Side-chain substitutions in a minibinder against a bacterial mRNA interferase

The surface that this binder covered in its models lies on a bacterial mRNA interferase. It runs from a helix bearing methionine and tyrosine, across a patch of leucine and valine, to a loop and strand that offer backbone groups for hydrogen bonding. Every structure and every effect on binding described here was computed, not measured.

Target sequence: MPNDKLTYRRGEIRWMRLDPTLGAEIQKTRSWLIVQDDVMNQYGLLTVVMPFRPGSRKAPYVVNVQASAQNGLDQDRFIDVGQIRSIDHSRVLERIGVLEAQYWPAVRSALDLVLGFEP

Starting binder, 72 residues: MKPLPPEIQADLDLHDAFIRAVSVWNIAKEQVREMGDGEAELAEARRNFEEALYRARNLGDLPDRMSAYFAQ

A model of the two together, with the target as the first chain:
């Protein structure tokens, strides 16, 4: 069964192990939001994720998130929607928490902007 | 576990190629931003993203088609 190994779901915030790029940056395990639909998570080769970065930023392509018990963040962070990536399922690690529902409209709006889907 | 119909498998391959192209493009952007080089690779990744987006432009219903198929 393709789904019997699926241990994460869309909306979860997780630690993830990413490959280093061509010596471009310091590779760190950090928190990422799973944004791909769970049907595609089950049957696709990859999942789709967005990184959290510390602090806040006034920009339409980020989403500022307040740390909470539900989301499990250690401090206030922003979702850097423009750094959306795909990763292999095996790189998804320990669950930190779940993003609260009120943030999803902003995530969608930021994603539309980043990918060029304007009204 | 039943195999996907060829047309759904082909569309899944386009979906996976698209999300991979997005990832490559974003990695290339970080390389230029952080390291100051890799502009040729960024331009190629941008073109590859645009082509992959076009090829996958009509796949918005793919999750629903897959769910319906596996509900049978």
């Amino acid at each position: 069964m393709p789904n019997d190994k699926l241990t994460y779901r869309r909306g979860e915030i997780r630690w993830m192990r990413l490959d280093p790029t061509l010596g471009a940056e310091i590779q760190k395990t950090r928190s990422w939001l799973i944004v791909q639909d769970d049907v595609m998570n089950q049957y696709g080769l990859l999942t789709v994720v967005m990184p959290f970065r510390p602090g806040s930023r006034k920009a339409p392509y980020v989403v500022n998130v307040q740390a909470s018990a539900q989301n499990g963040l250690d401090q206030d962070r922003f979702i850097d929607v423009g750094q959306i990536r795909s990763i292999d399922h095996s790189r998804v690690l320990e669950r930190i928490g779940v993003l609260e529902a009120q943030y999803w409209p902003a995530v969608r709006s930021a994603l539309d902007l980043v990918l060029g889907f304007e009204p | 576990m039943k195999p996907l119909p060829p047309e759904i498998q082909a569309d899944l391959d386009l979906h996976d190629a698209f999300i991979r192209a997005v990832s490559v493009w974003n990695i290339a952007k970080e390389q230029v931003r952080e390291m100051g080089d890799g502009e040729a690779e960024l331009a190629e990744a941008r073109r590859n993203f645009e082509e992959a987006l076009y090829r996958a432009r009509n796949l918005g219903d793919l999750p629903d088609r897959m769910s319906a198929y596996f509900a049978q």

At the outset, the binder's first helix reached from target M40 to target residues G82 through S86, while its third helix rested against target D37, V39, M40 and Y43. Each mutant added one substitution to the best design so far and was compared with it.

The E30M substitution was predicted to impair binding. The glutamate, on the binder's first helix, had rested against target Q83. Methionine removed its charge, perhaps a drawback beside a polar partner, but the mutant could not be placed reliably enough to tell.

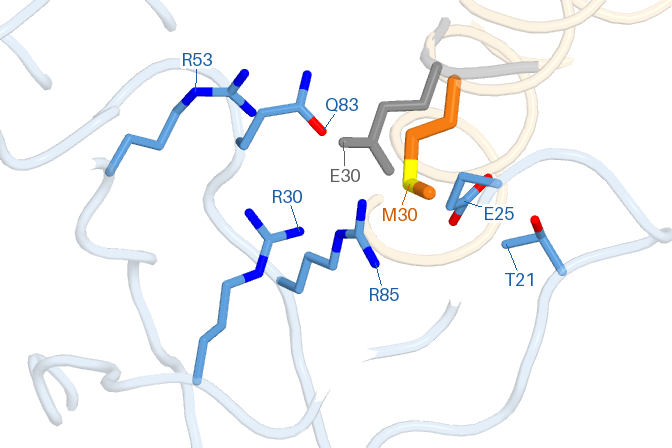
E30M is overlaid on the earlier design's pose, with the old side chain gray, the new one orange and target residues, including Q83 and R85, blue. The close-ups each come from a single predicted structure, whose polar contacts are dashed; the description keeps to bonds found in a majority of the models.

With M66F, the modelled complex seemed more loosely bound. Binder M66, on the third helix, had fitted against target M40 and Y43. The mutant's position was uncertain, but a rigid ring may fit there less easily than a flexible chain.

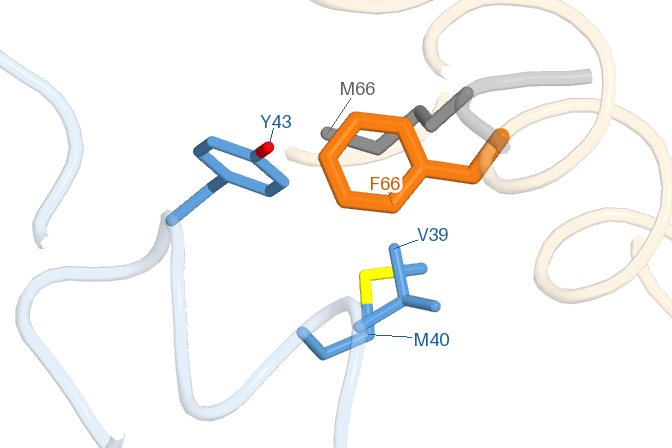
M66F is shown with target V39, M40 and Y43.

The I19L mutant was predicted to bind more loosely. On the first helix, binder I19 had touched target L46, V48 and S86, with a backbone hydrogen bond to that serine. No dependable arrangement emerged for leucine. Since the two side chains are the same size, the position of the branch probably mattered.

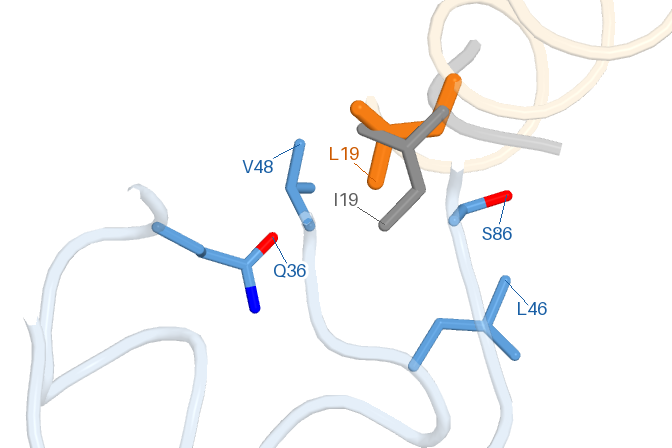
I19L appears among target L46, V48 and S86.

Within the binder, F70L greatly increased predicted affinity, and it was carried forward. Both phenylalanine and leucine lay against target Y43 from the third helix. The new contacts came at the binder's N-terminus, where M1 met target Q42 and Y43, and the backbone of binder K2 hydrogen-bonded to that tyrosine. The smaller leucine may have let this end of the chain settle closer.

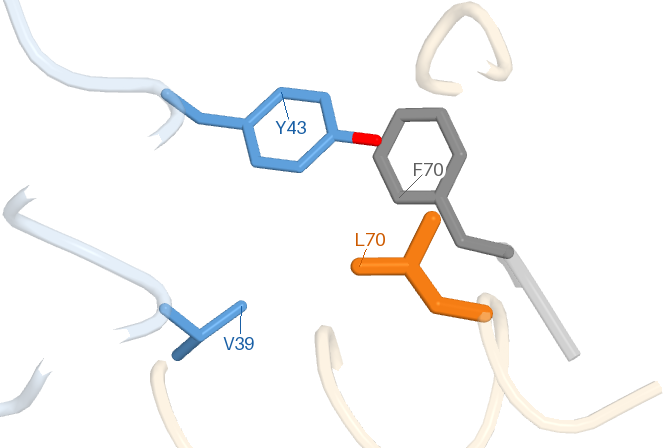
F70L is shown beside target V39 and Y43.

In the L12F mutant, predicted recognition of the target was far poorer. Binder L12, on the first helix, had nestled against target M40, Y43 and G44. The mutant had no trustworthy placement, though the space plausibly was too tight for an aromatic ring.

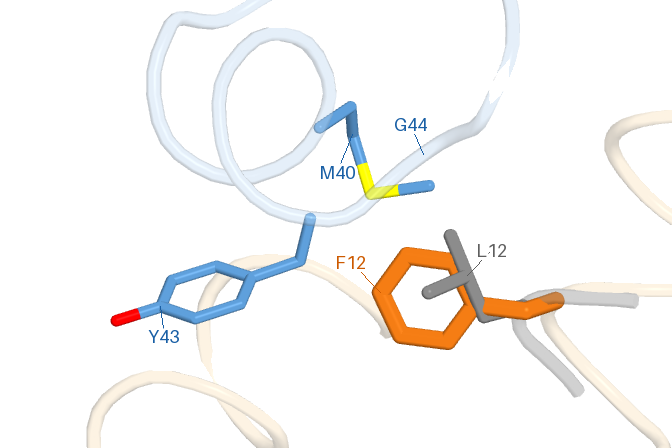
L12F appears with target M40, Y43 and G44.

P63Y was predicted to impair binding severely. This proline in the binder's third helix had touched target D37 and M40. Tyrosine is much larger and lacks proline's restraint on the backbone. Either difference could have mattered, and the model was too uncertain to separate them.

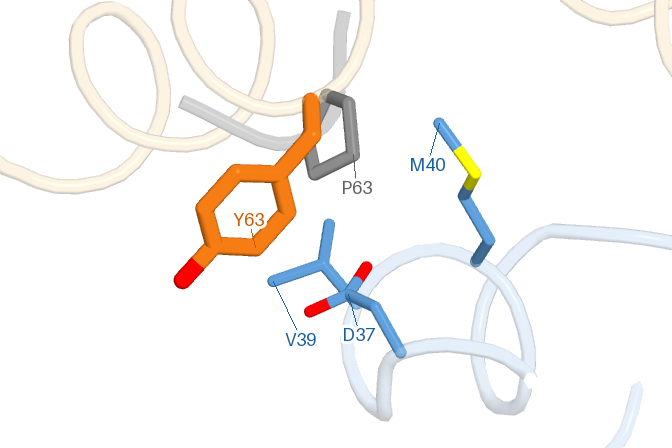
P63Y is shown with target D37, V39 and M40.

With E30N, the modelled complex seemed much more loosely bound. In the best design so far, binder E30 formed a salt bridge with target R85, despite lying against the like-charged target E25. Asparagine instead hydrogen-bonded to target Q83, apparently a poor exchange for the charge pair.

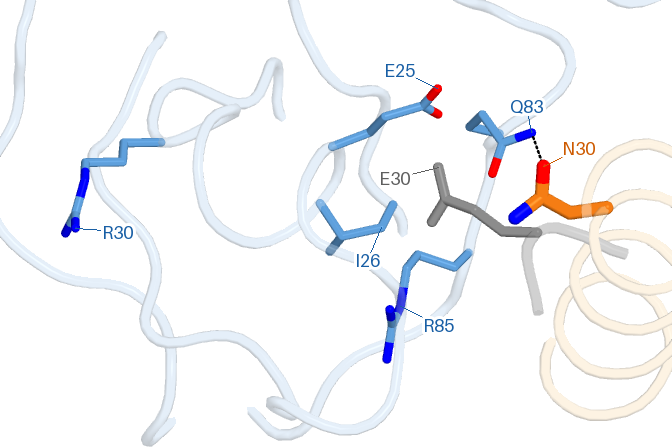
E30N appears near target E25, Q83 and R85.

The Q31R mutant was expected to bind about as well as the best design so far, and it was not kept. Binder Q31, on the first helix, had only grazed target L22 and G23. The longer arginine made fuller contact with that leucine, to no evident benefit.

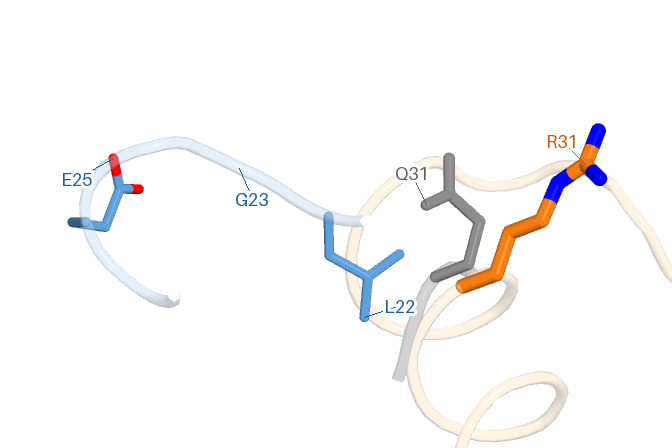
Q31R is shown with target L22, G23 and E25.

E30K sharply decreased the binder's computed affinity. Lysine put a positive charge where glutamate had paired with the positive target R85. Attraction may thus have turned into repulsion, although no reliable model of the new contacts emerged.

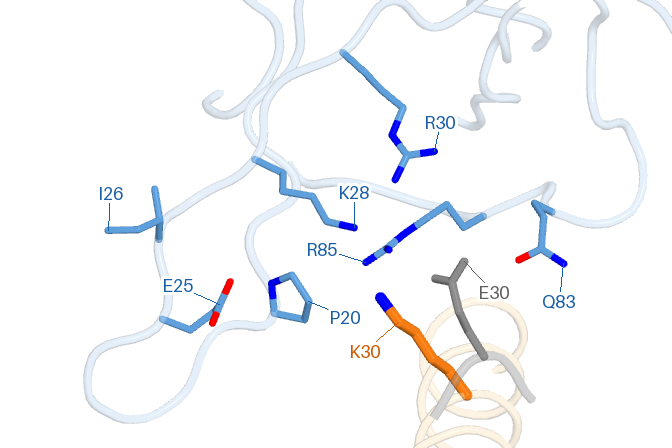
E30K appears with target E25, R30, Q83 and R85.

In the N26L mutant, modelled recognition was far poorer. From the first helix, binder N26 had hydrogen-bonded to the backbone of target G82 and I84. The mutant's placement was unresolved, but a leucine side chain cannot make those bonds, and covering polar backbone groups without supplying a partner is generally costly.

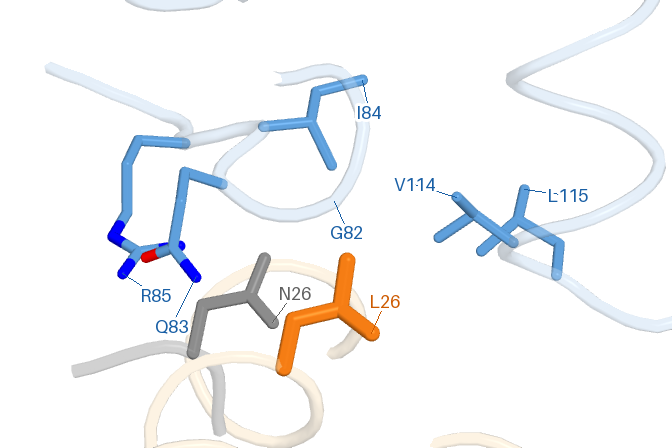
N26L is shown near target G82, I84, R85 and L115.

N26S was predicted to improve binding, and it joined F70L in the best design so far. Serine kept the hydrogen bonds to the backbone of target G82 and I84, fitted against that isoleucine and added a hydrogen bond to target R85. Binder V22, W25 and P63 gained contacts with target I84, L115 and V39, respectively, while the binder's N-terminus lost some of its own. A shorter polar side chain may have let the first helix sit closer.

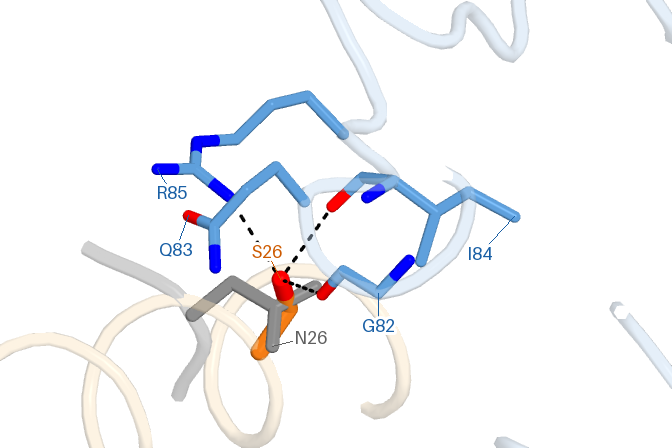
N26S appears with target G82, Q83, I84 and R85.

With E30L, the predicted complex seemed far more loosely bound. Binder E30 had touched target Q83 and formed a salt bridge with target R85. Leucine kept the first contact and reached target L22, but this apparently could not replace the charge pair.

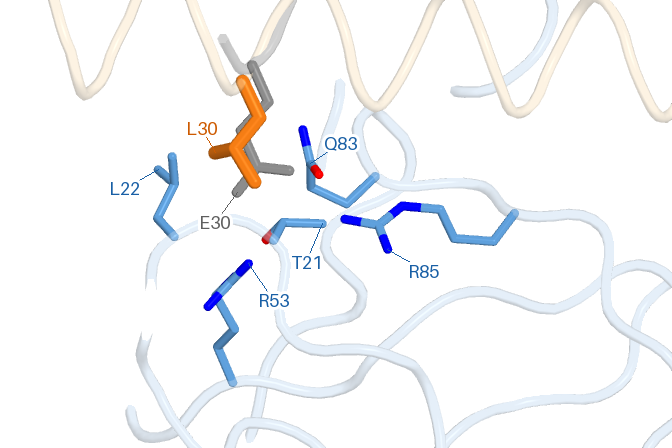
E30L is shown with target L22, Q83 and R85.

The S67I mutant was predicted to bind much like the best design so far, and it was set aside. On the binder's third helix, serine had just brushed target V39. Isoleucine leaned on it more fully, showing that added hydrophobic contact need not improve a design.

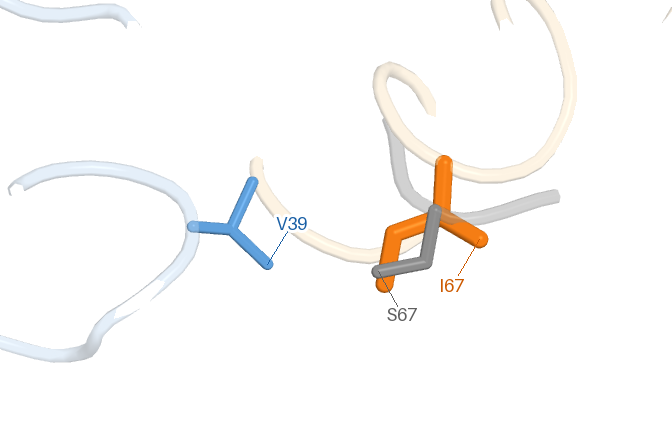
S67I appears beside target V39.

M1Q left the binder's computed affinity essentially unaltered and was not retained. In the N-terminal loop, methionine had touched target P2 and Y43, whereas glutamine touched only the proline. This residue's contact with the tyrosine therefore seemed dispensable.

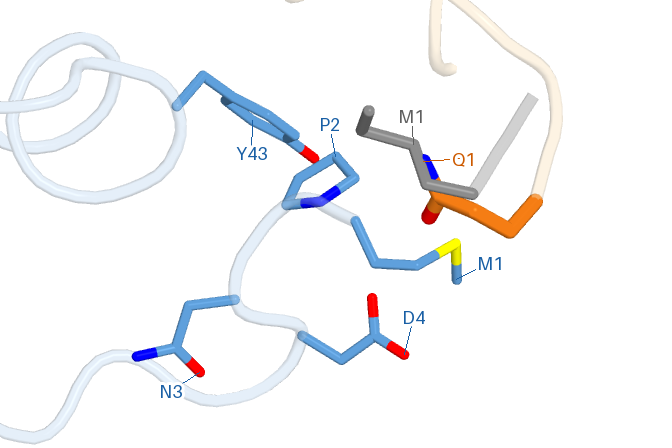
Binder M1Q is shown with target P2, D4 and Y43.

In the H15W mutant, predicted recognition was better, and the substitution was carried forward. Like histidine, tryptophan on the first helix hydrogen-bonded to target Q36 and lay against target M40. Binder K2 regained its backbone hydrogen bond to target Y43, binder L4 met the same tyrosine and binder L12 met target G44, while binder P63 lost touch with target V39. The larger ring may have covered more surface while preserving the polar link.

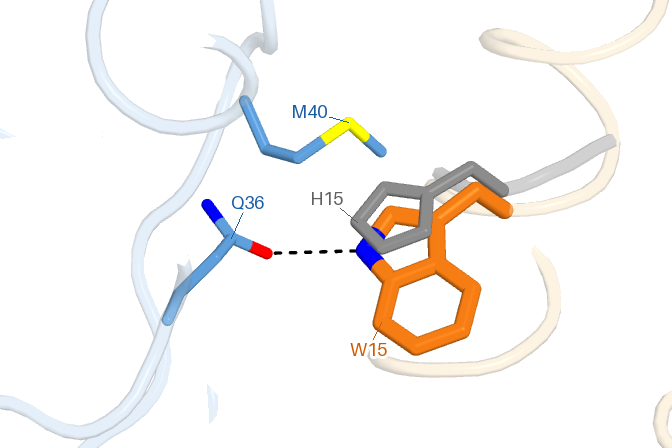
H15W appears with target Q36 and M40.

V22P was predicted to impair binding greatly. Binder V22 had sat against target I84 and L115, but proline scarcely reached the isoleucine. Binder W25 and S26 also lost their packing against target L115 and I84, respectively, and new contacts from binder D16 and S26 did not compensate. Lacking a backbone amide hydrogen, proline probably distorted the first helix.

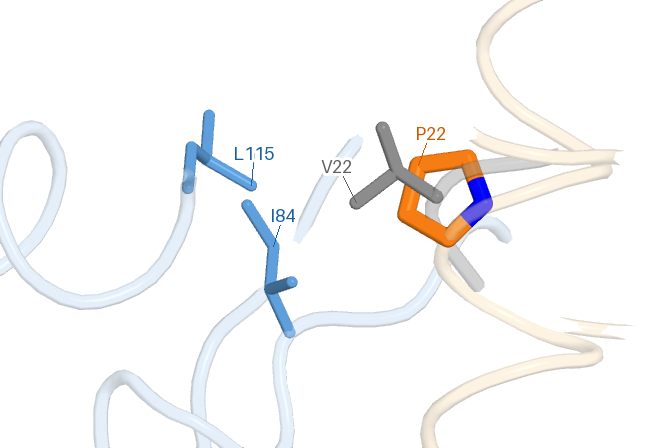
V22P is shown with target I84 and L115.

With E30L, now made in the design carrying H15W, the modelled complex seemed about as tightly bound, and glutamate was kept. Here binder E30 had touched and hydrogen-bonded to target Q83, without a salt bridge. Leucine still touched that glutamine, though binder V22 lost contact with target I84. Having no charge pair to lose may explain why the same substitution cost so much less this time.

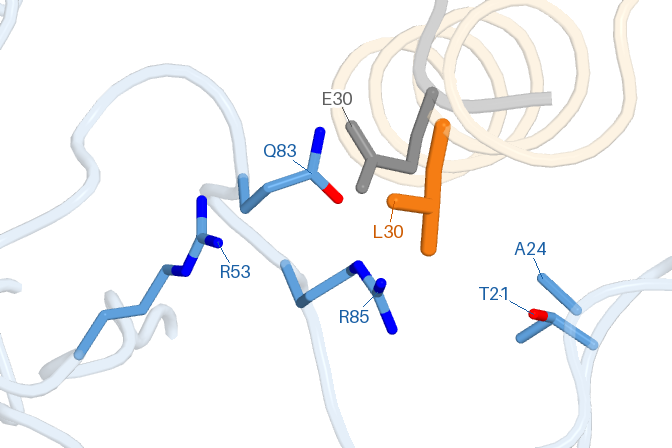
E30L appears with target R53, Q83 and R85.

The best design overall combined H15W, N26S and F70L, and it was predicted to bind far better than the start.

Final sequence: MKPLPPEIQADLDLWDAFIRAVSVWSIAKEQVREMGDGEAELAEARRNFEEALYRARNLGDLPDRMSAYLAQ

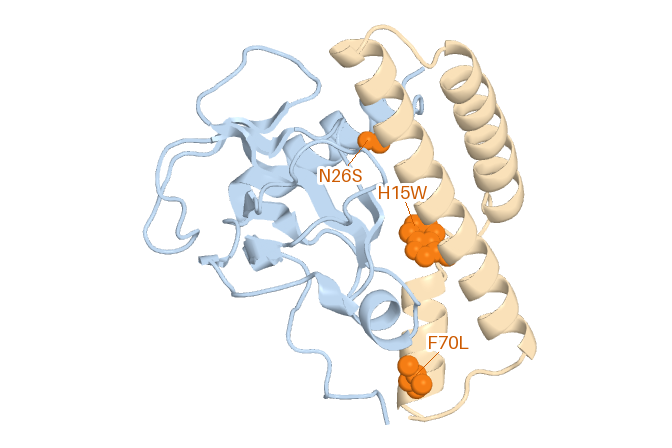
The final complex is shown with the target pale blue, the binder pale orange and the side chains changed by H15W, N26S and F70L as orange spheres.

Around target M40 and Y43, the predictions favor nonaromatic hydrophobic side chains at binder L12, P63, M66 and L70, where the aromatic alternatives all fared worse. Binder position 15 differs, favoring a tryptophan that both packs against target M40 and hydrogen-bonds to target Q36. Further along the first helix, they favor the beta-branched I19 against target L46 and V48, and V22 against target I84 and L115, over leucine and proline respectively.

At binder position 26, the predictions favor a small polar side chain that can bond to the backbone of target G82 and I84, and they strongly disfavor leucine. Glutamate is the safest choice at binder position 30, especially when it can reach target R85. The substitutions at binder positions 1, 31 and 67 made little difference. The main things to avoid are extra bulk at snug hydrophobic contacts, proline within the first helix, and the loss of a salt bridge or of hydrogen bonds to the target's backbone.